Target, the chemotaxis protein CheW-1 from Paracoccaceae: MTHSSAATVLAEDETNSIALIIRVCGEALAIPVTHVHEVIDPIPRTRVPRASAFAPWLINVRGAVVPLVDVRQRLRMPVHATNEGRVVVLDITLGAESFRLAMLADEVQEVVDIDPSAIESLPENGSPWPSNYVTGALRRGDDLILLLDPENLFRPEQAA

Starting design, an 87-residue minibinder: QKKKYFDDYMVFQLYYMAKLVMPSSDIEEFVKVIMKFFEKDPEYAARLKAAGFDIDLSVEEILRLLREYEKKGDKKRRWFRLFRRRR

Backbone model:
């Protein structure tokens, strides 16, 4: 049982080449740090009745109520009961507006400098994920790190 | 002045939350769901208040602000149309 209060892991570098590496359902994911507001330990969440599976909860982050998102729903990952992990608080820009939300992560690993020349394109037909949520991949040791596009991944969009 | 600032930003965030959390419901339904929890869970209400939802506003006033924001989104804030035009 962790006693850590909300811990902030922020990189204030100016470039999108710096990313936070997290794990969700065994997959290594990279989020540009420009979107990362802070990383905290899990806090009490409130389930919203009849909410989408993608954003089923609200949480209070230091006085701000934000949706808590389960990215497994859009990344077509298995939804398993897992250990408690971390909560990554994000700022997402859509057009002229900014939104704050949070996502579940099984682990938050590190901040890395991503070499653009090392980014590989994903095969269009070889990936289980929609291509607009993931912009590329990076090999690092035994891991294949997926580069997320948060502005597409977290867009409030409904298929008719 | 502080109420005015709160109105604009908080209405936008609440609308975003509604579309993300309950995308098939209108904003009125989302507000009713939240207020139903308020009636049954004082701790939940305290968390909303602490998050900057100005408790001085009644449910009717909150719904009025959300309806006005939705109308502005159709006419002045075209990003909602951009969200709906994905193909």
């Amino acid at each position: 049982m962790t006693h850590s209060s909300a811990a902030t892991v922020l990189a204030e570098d100016e470039t999108n080449s710096i990313a936070l590496i997290i794990r969700v359902c065994g997959e290594a994911l990279a989020i540009p740090v420009t979107h990362v507001h802070e990383v905290i330990d899990p806090i009490p969440r409130t389930r919203v009745p009849r909410a989408s599976a993608f954003a089923p909860w609200l949480i209070n982050v230091r006085g701000a109520v934000v949706p808590l998102v389960d990215v497994r729903q859009r990344l077509r990952m298995p939804v398993h009961a897992t250990n408690e992990g971390r909560v990554v608080v994000l700022d997402i820009t859509l057009g002229a507006e900014s939104f704050r939300l949070a996502m579940l992560a099984d682990e938050v690993q590190e901040v890395v400098d991503i070499d653009p020349s090392a980014i590989e394109s994903l095969p269009e037909n070889g990936s289980p994920w929609p291509s607009n949520y993931v912009t590329g991949a990076l090999r690092r040791g035994d891991d294949l790190i997926l580069l997320l596009d948060p502005e597409n991944l977290f867009r409030p969009e409904q298929a008719a | 002045q502080k109420k005015k600032y709160f109105d604009d930003y908080m209405v936008f965030q609440l609308y975003y939350m509604a579309k993300l959390v309950m995308p098939s419901s209108d904003i009125e339904e989302f507000v009713k769901v939240i207020m139903k929890f308020f009636e049954k869970d004082p701790e939940y209400a305290a968390r909303l208040k602490a998050a900057g939802f100005d408790i001085d506003l009644s449910v009717e006033e909150i719904l009025r602000l959300l309806r006005e924001y939705e109308k502005k989104g159709d006419k002045k804030r075209r990003w909602f149309r951009l969200f709906r035009r994905r193909r």

The binder's first helix lies across target strand residues Val65 to Pro67 and Glu97 to Leu101, flanked by the target's Val48 to Ala55 loop and by Phe154 and Pro156. None of these binders has been made or assayed; structures and binding outcomes alike are predictions. Each round changes the parent, the best design so far, and is judged against it.

In which direction does R47S push predicted binding? Upward. Binder Arg47, in helix 3, has no lasting contact, whereas serine hydrogen-bonds to target Asn60 and rests against Gly63. A short polar side chain seems to fit here better than a long, flexible one. The change is kept.

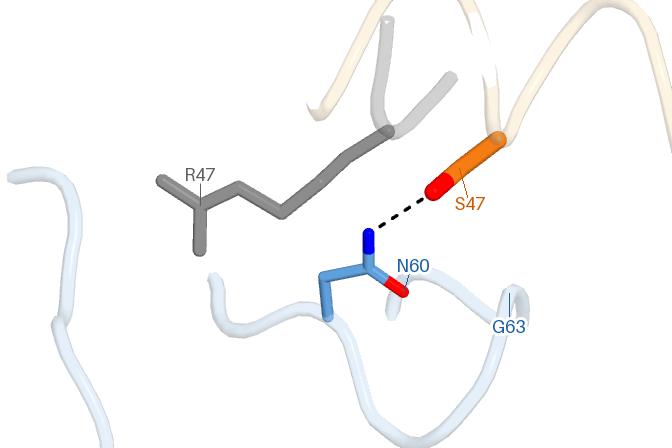
R47S beside target Asn60 and Gly63, with the old binder laid onto the new pose (old side chain gray, new orange, target residues blue). In every panel, a dashed line is a polar contact in that particular model; a bond that most other predictions lack is treated as absent in the text.

Would you expect M17I to loosen this binder's hold on the target? Yes, the modelled hold loosens. Binder Met17, in helix 1, lies along target Val65, Val66 and Pro67. Isoleucine misses Val66, perhaps because its branched side chain has less reach, and binder Phe83 also leaves target Pro156. The parent stays.

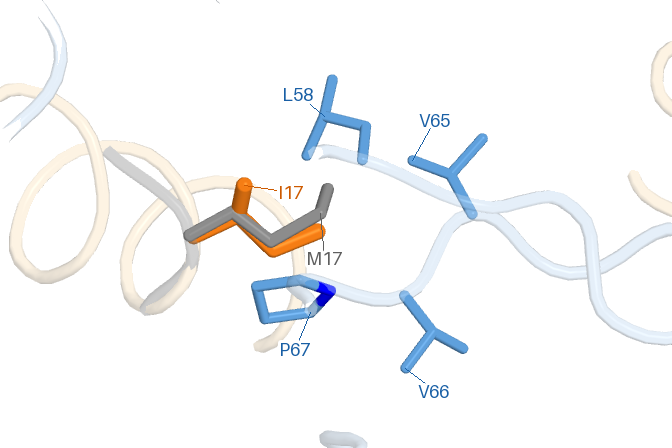
M17I with target Leu58, Val65, Val66 and Pro67.

Is the Y16M+I34M+R85K variant worth pursuing for binding? No, it is predicted to bind worse. Replacing binder Tyr16 in helix 1 gives up target Ile92 and a hydrogen bond to the Phe154 backbone, while binder Leu20 loses target Ala55 and Pro67. Binder Met34 in helix 2 adds target Val65, and loop position 85 remains unengaged. Poorer packing along helix 1 may be responsible, and the set is dropped.

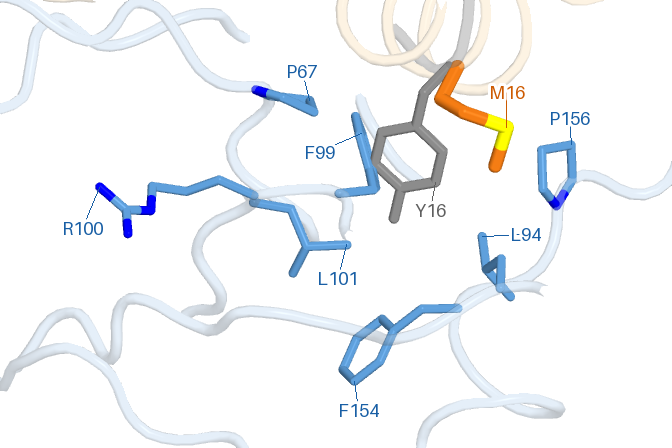
Y16M among target Leu94, Phe99, Phe154 and Pro156.

How would you categorise F12S+Y16F+E43S+Y44L: affinity-enhancing, affinity-reducing or affinity-neutral? Affinity-enhancing, as computed. Binder Phe16 lacks tyrosine's hydrogen bond but still sits against target Ile92, Leu94, Phe99 and Pro156, suggesting that the ring matters more than the hydroxyl. Nearby, binder Ser12 only grazes target Glu97 and Phe99.

In helix 3, Ser43 brushes target Asn60 as glutamate did, and Leu44 keeps target Val65 but loses Ile59 and Asn60. Elsewhere, binder Tyr69 gains a hydrogen bond to target Glu97, and binder Trp79 replaces Phe83 against target Pro156. All four changes go forward, with no way to divide the credit.

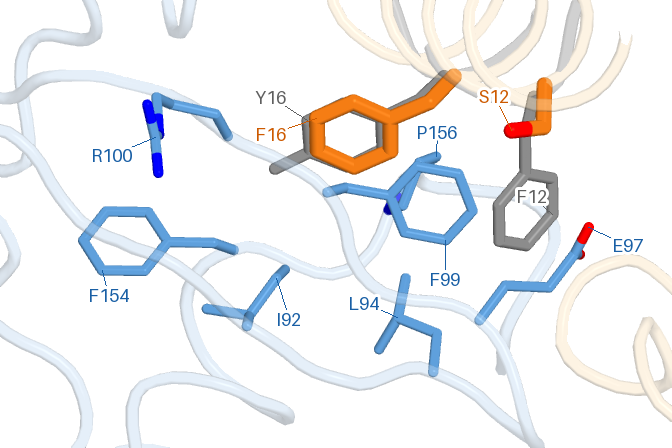
Y16F and F12S with target Ile92, Leu94, Glu97, Phe99 and Pro156.

In which direction does V21A+W79I push modelled binding? Downward. At the end of helix 1, binder Ala21 retains the backbone hydrogen bond to target Ser52 but no longer reaches Val48. In a binder loop, Ile79 abandons tryptophan's contacts with target Leu94, Phe99 and Pro156. Either loss of nonpolar packing could account for the result, and neither change is kept.

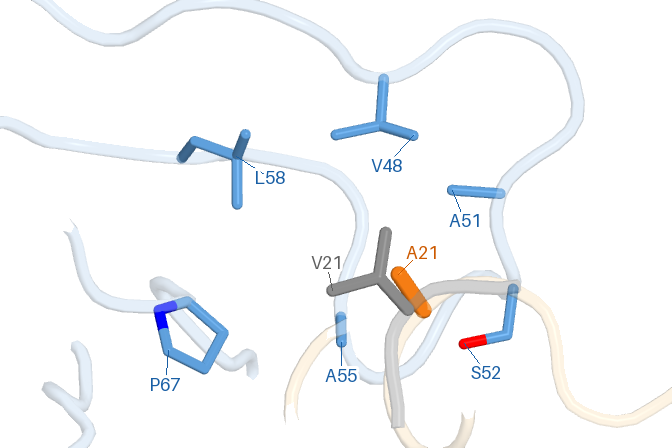
V21A near target Val48, Ala51 and Ser52.

Would you expect F38I+L82P to loosen the binder's hold? No, it is predicted to tighten it. Binder position 38, in helix 2, loses its contact with target Val65, and loop position 82 has no stable partner before or after. A salt bridge appears between binder Arg77 and target Glu97, but the changed residues' own contacts do not explain the gain. This becomes the parent.

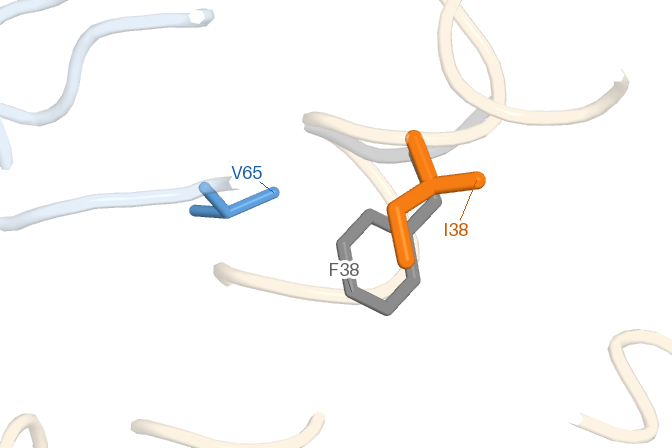
F38I and target Val65.

Is the L44I+K76R+F80W variant worth pursuing? Not for binding, which is predicted to be about unchanged. Binder Ile44 meets target Asn60, Gly63 and Val65 just as leucine does, and binder loop positions 76 and 80 stay unengaged. The salt bridge from binder Arg77 to target Glu97 disappears at little apparent cost. The parent stands.

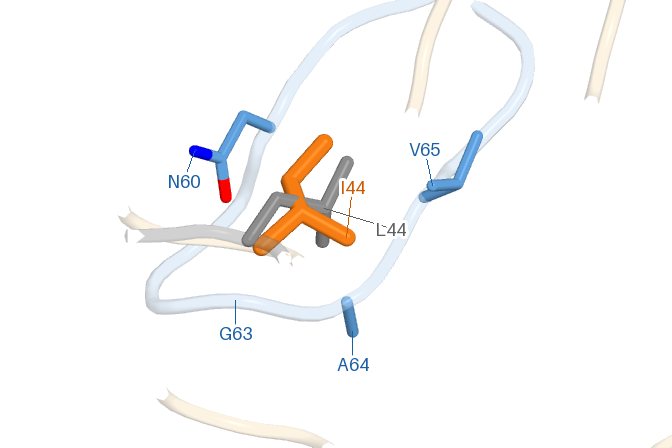
L44I against target Asn60, Gly63 and Val65.

Is M22A+D41S affinity-enhancing, affinity-reducing or affinity-neutral? Strongly affinity-reducing, by prediction. Binder Met22, in the loop after helix 1, covers target Val48, which alanine fails to reach. In the next binder loop, Ser41 preserves aspartate's hydrogen bond to target Asn60 but lacks its charge. Lost packing, lost charge or both may matter, and new contacts elsewhere do not compensate. The pair is discarded.

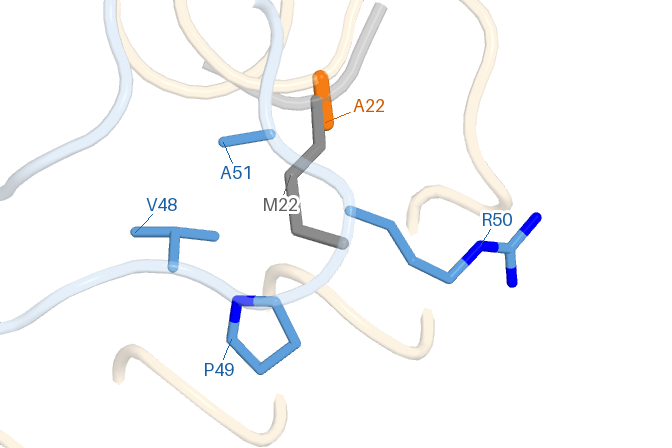
M22A beside target Val48, Pro49, Arg50 and Ala51.

In which direction does L44I+R77G push computed binding? Nowhere; it roughly stays put. Binder Ile44 retains target Asn60 and Val65, though not Gly63. Glycine at binder loop position 77 removes the salt bridge to target Glu97, again suggesting that this charge pair adds little. The parent is retained.

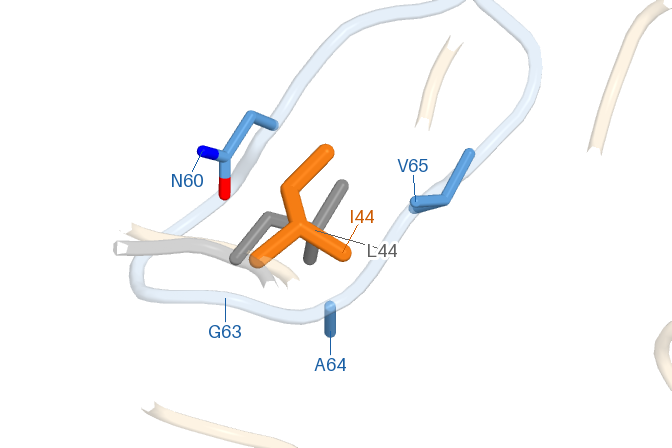
L44I with target Asn60, Gly63, Ala64 and Val65.

Would you expect M17I+K19L+S47E to loosen the hold on the target? No, the modelled hold tightens. Binder Ile17 again misses target Val66, and binder Glu47 only skims target Gly63. In helix 1, Leu19 takes over lysine's contact with target Pro156, plausibly a better match for that nonpolar ring. Binder Gln13 also gains a hydrogen bond to the target's Val65 backbone. All three changes are kept; since M17I alone was unfavourable, its companions or the newer parent may offset it.

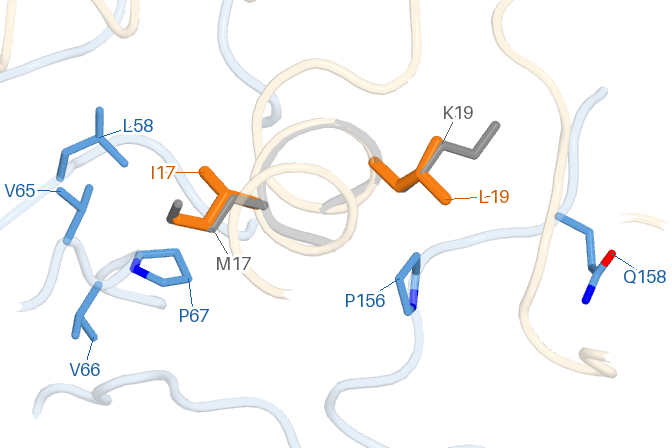
M17I and K19L with target Val65, Val66, Pro67 and Pro156.

Is the S12Y+V21L+L44N+R81S variant worth pursuing for binding? No, it is expected to bind far worse. Binder Tyr12 settles onto target Glu97 and Phe99, and binder Leu21 adds target Ala51, Ala55, Leu58 and Pro67. Yet binder Met22 and Pro23 lose target Val48 and Ser52, as though leucine crowds their loop away.

Binder Asn44 hydrogen-bonds to target Asn60 while binder Asp41 stops doing so. Binder loop residue Ser81 trades arginine's contacts along target Glu157 to Ala159 for a hydrogen bond to the Ala159 backbone. New contacts need not repay displaced ones, and the set is rejected without a single culprit.

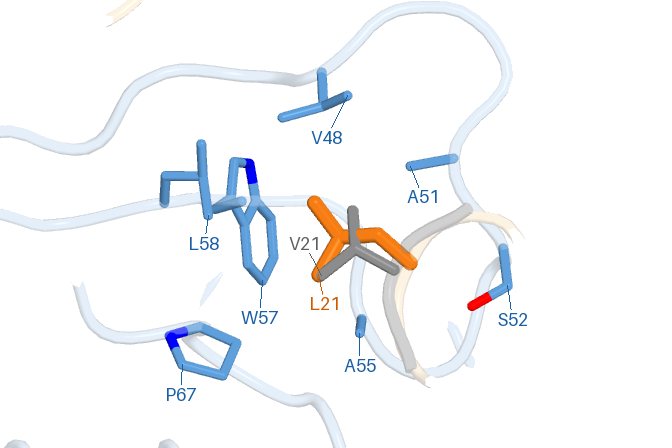
V21L among target Val48, Ala51, Ser52, Ala55, Leu58 and Pro67.

How would you categorise V21A+S24D+L44I: affinity-enhancing, affinity-reducing or affinity-neutral? Affinity-reducing, in the model. Binder Ala21 touches target Ala55 but again loses Val48. Binder loop position 24 remains without a partner, and binder Ile44 adds target Val65. L44I has appeared in neutral variants, so suspicion falls on V21A, although it is not isolated. The parent stays.

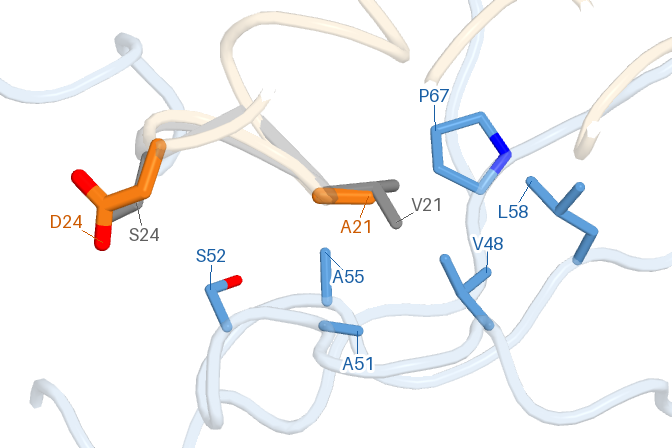
V21A and S24D with target Val48, Ser52 and Ala55.

In which direction does L44I+V59E+W79R push predicted binding? Downward. Binder Arg79 gives up target Leu94, Phe99 and Pro156, a nonpolar patch that probably prefers tryptophan's broad ring to either arginine or isoleucine. Binder Ile44 again adds target Val65. Position 59, in binder helix 4, makes no lasting target contact, though a charge there could affect the fold. Nothing is carried forward.

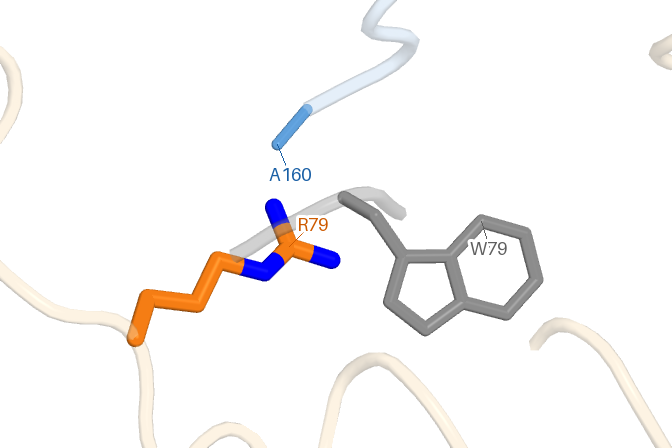
W79R and target Ala160, with the old binder laid onto the new pose.

Would you expect Y9K+D41N to loosen the binder's hold? Yes, it is computed to loosen. In helix 1, binder Lys9 loses tyrosine's faint contact with target Ser98 and Arg100. Binder Asn41 merely brushes target Thr46 and Asn60, without aspartate's hydrogen bond to the latter, which looks the likelier cost. Both changes are dropped.

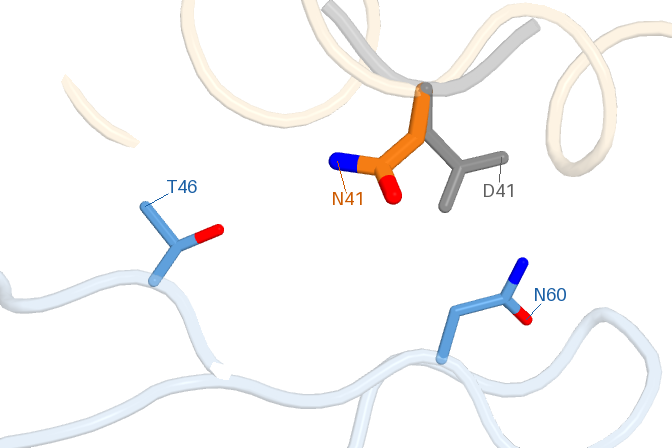
D41N near target Thr46 and Asn60.

Is D41N alone worth pursuing for binding? No, it is predicted to bind worse. Binder Asp41 touches and hydrogen-bonds to target Asn60, whereas asparagine keeps no stable contact. The two are similar in size, so the carboxylate is probably the better acceptor for the target's amide. Asp41 stays.

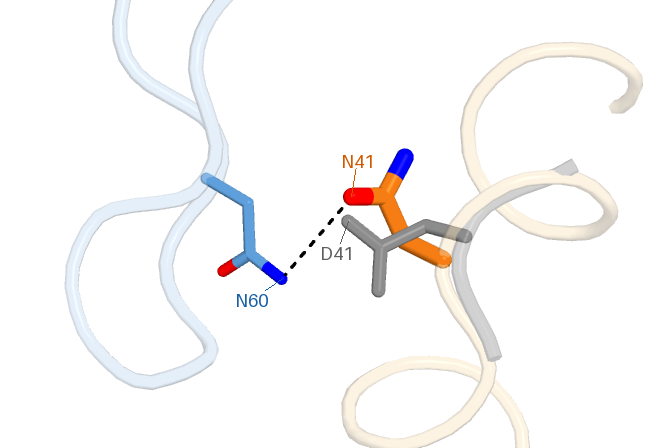
D41N and target Asn60.

The best design overall carries F12S+Y16F+M17I+K19L+F38I+E43S+Y44L+R47E+L82P. It is predicted to bind far better than the start, with a confidently modelled interface.

Its sequence: QKKKYFDDYMVSQLYFIALLVMPSSDIEEFVKVIMKFIEKDPSLAAELKAAGFDIDLSVEEILRLLREYEKKGDKKRRWFRPFRRRR

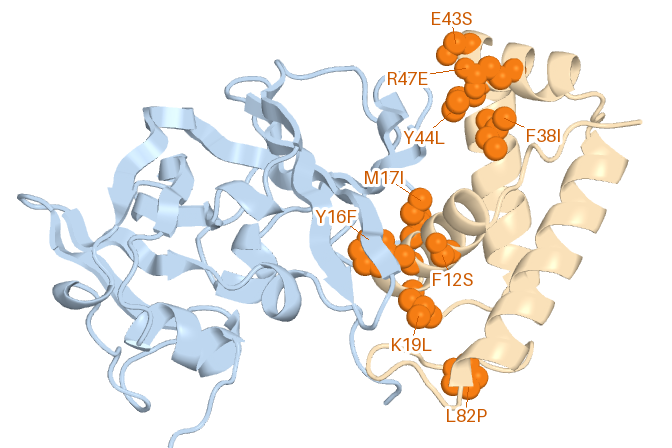
The final complex, with the target pale blue, the binder pale orange and side chains that differ from the start as orange spheres.

The predictions favour a nonpolar face on binder helix 1, with an aromatic ring at 16, joined by loop residue Trp79, against target Leu94, Phe99 and Pro156. Binder Ile17, Leu19, Leu20 and Phe37 extend the packing, though the last two are never varied. Binder Val21 and Met22 cover target Val48, beside backbone hydrogen bonds to target Ser52. The favoured polar contacts are binder Asp41 and Ser43 with target Asn60, binder Gln13 with the target backbone, binder Tyr69 with target Glu97, and binder Arg81 with the target's tail.

The predictions argue most directly against asparagine at binder position 41. From combined changes, they also suggest avoiding non-aromatic residues at 16 and 79, alanine at 21 or 22, and the bulkier leucine at 21.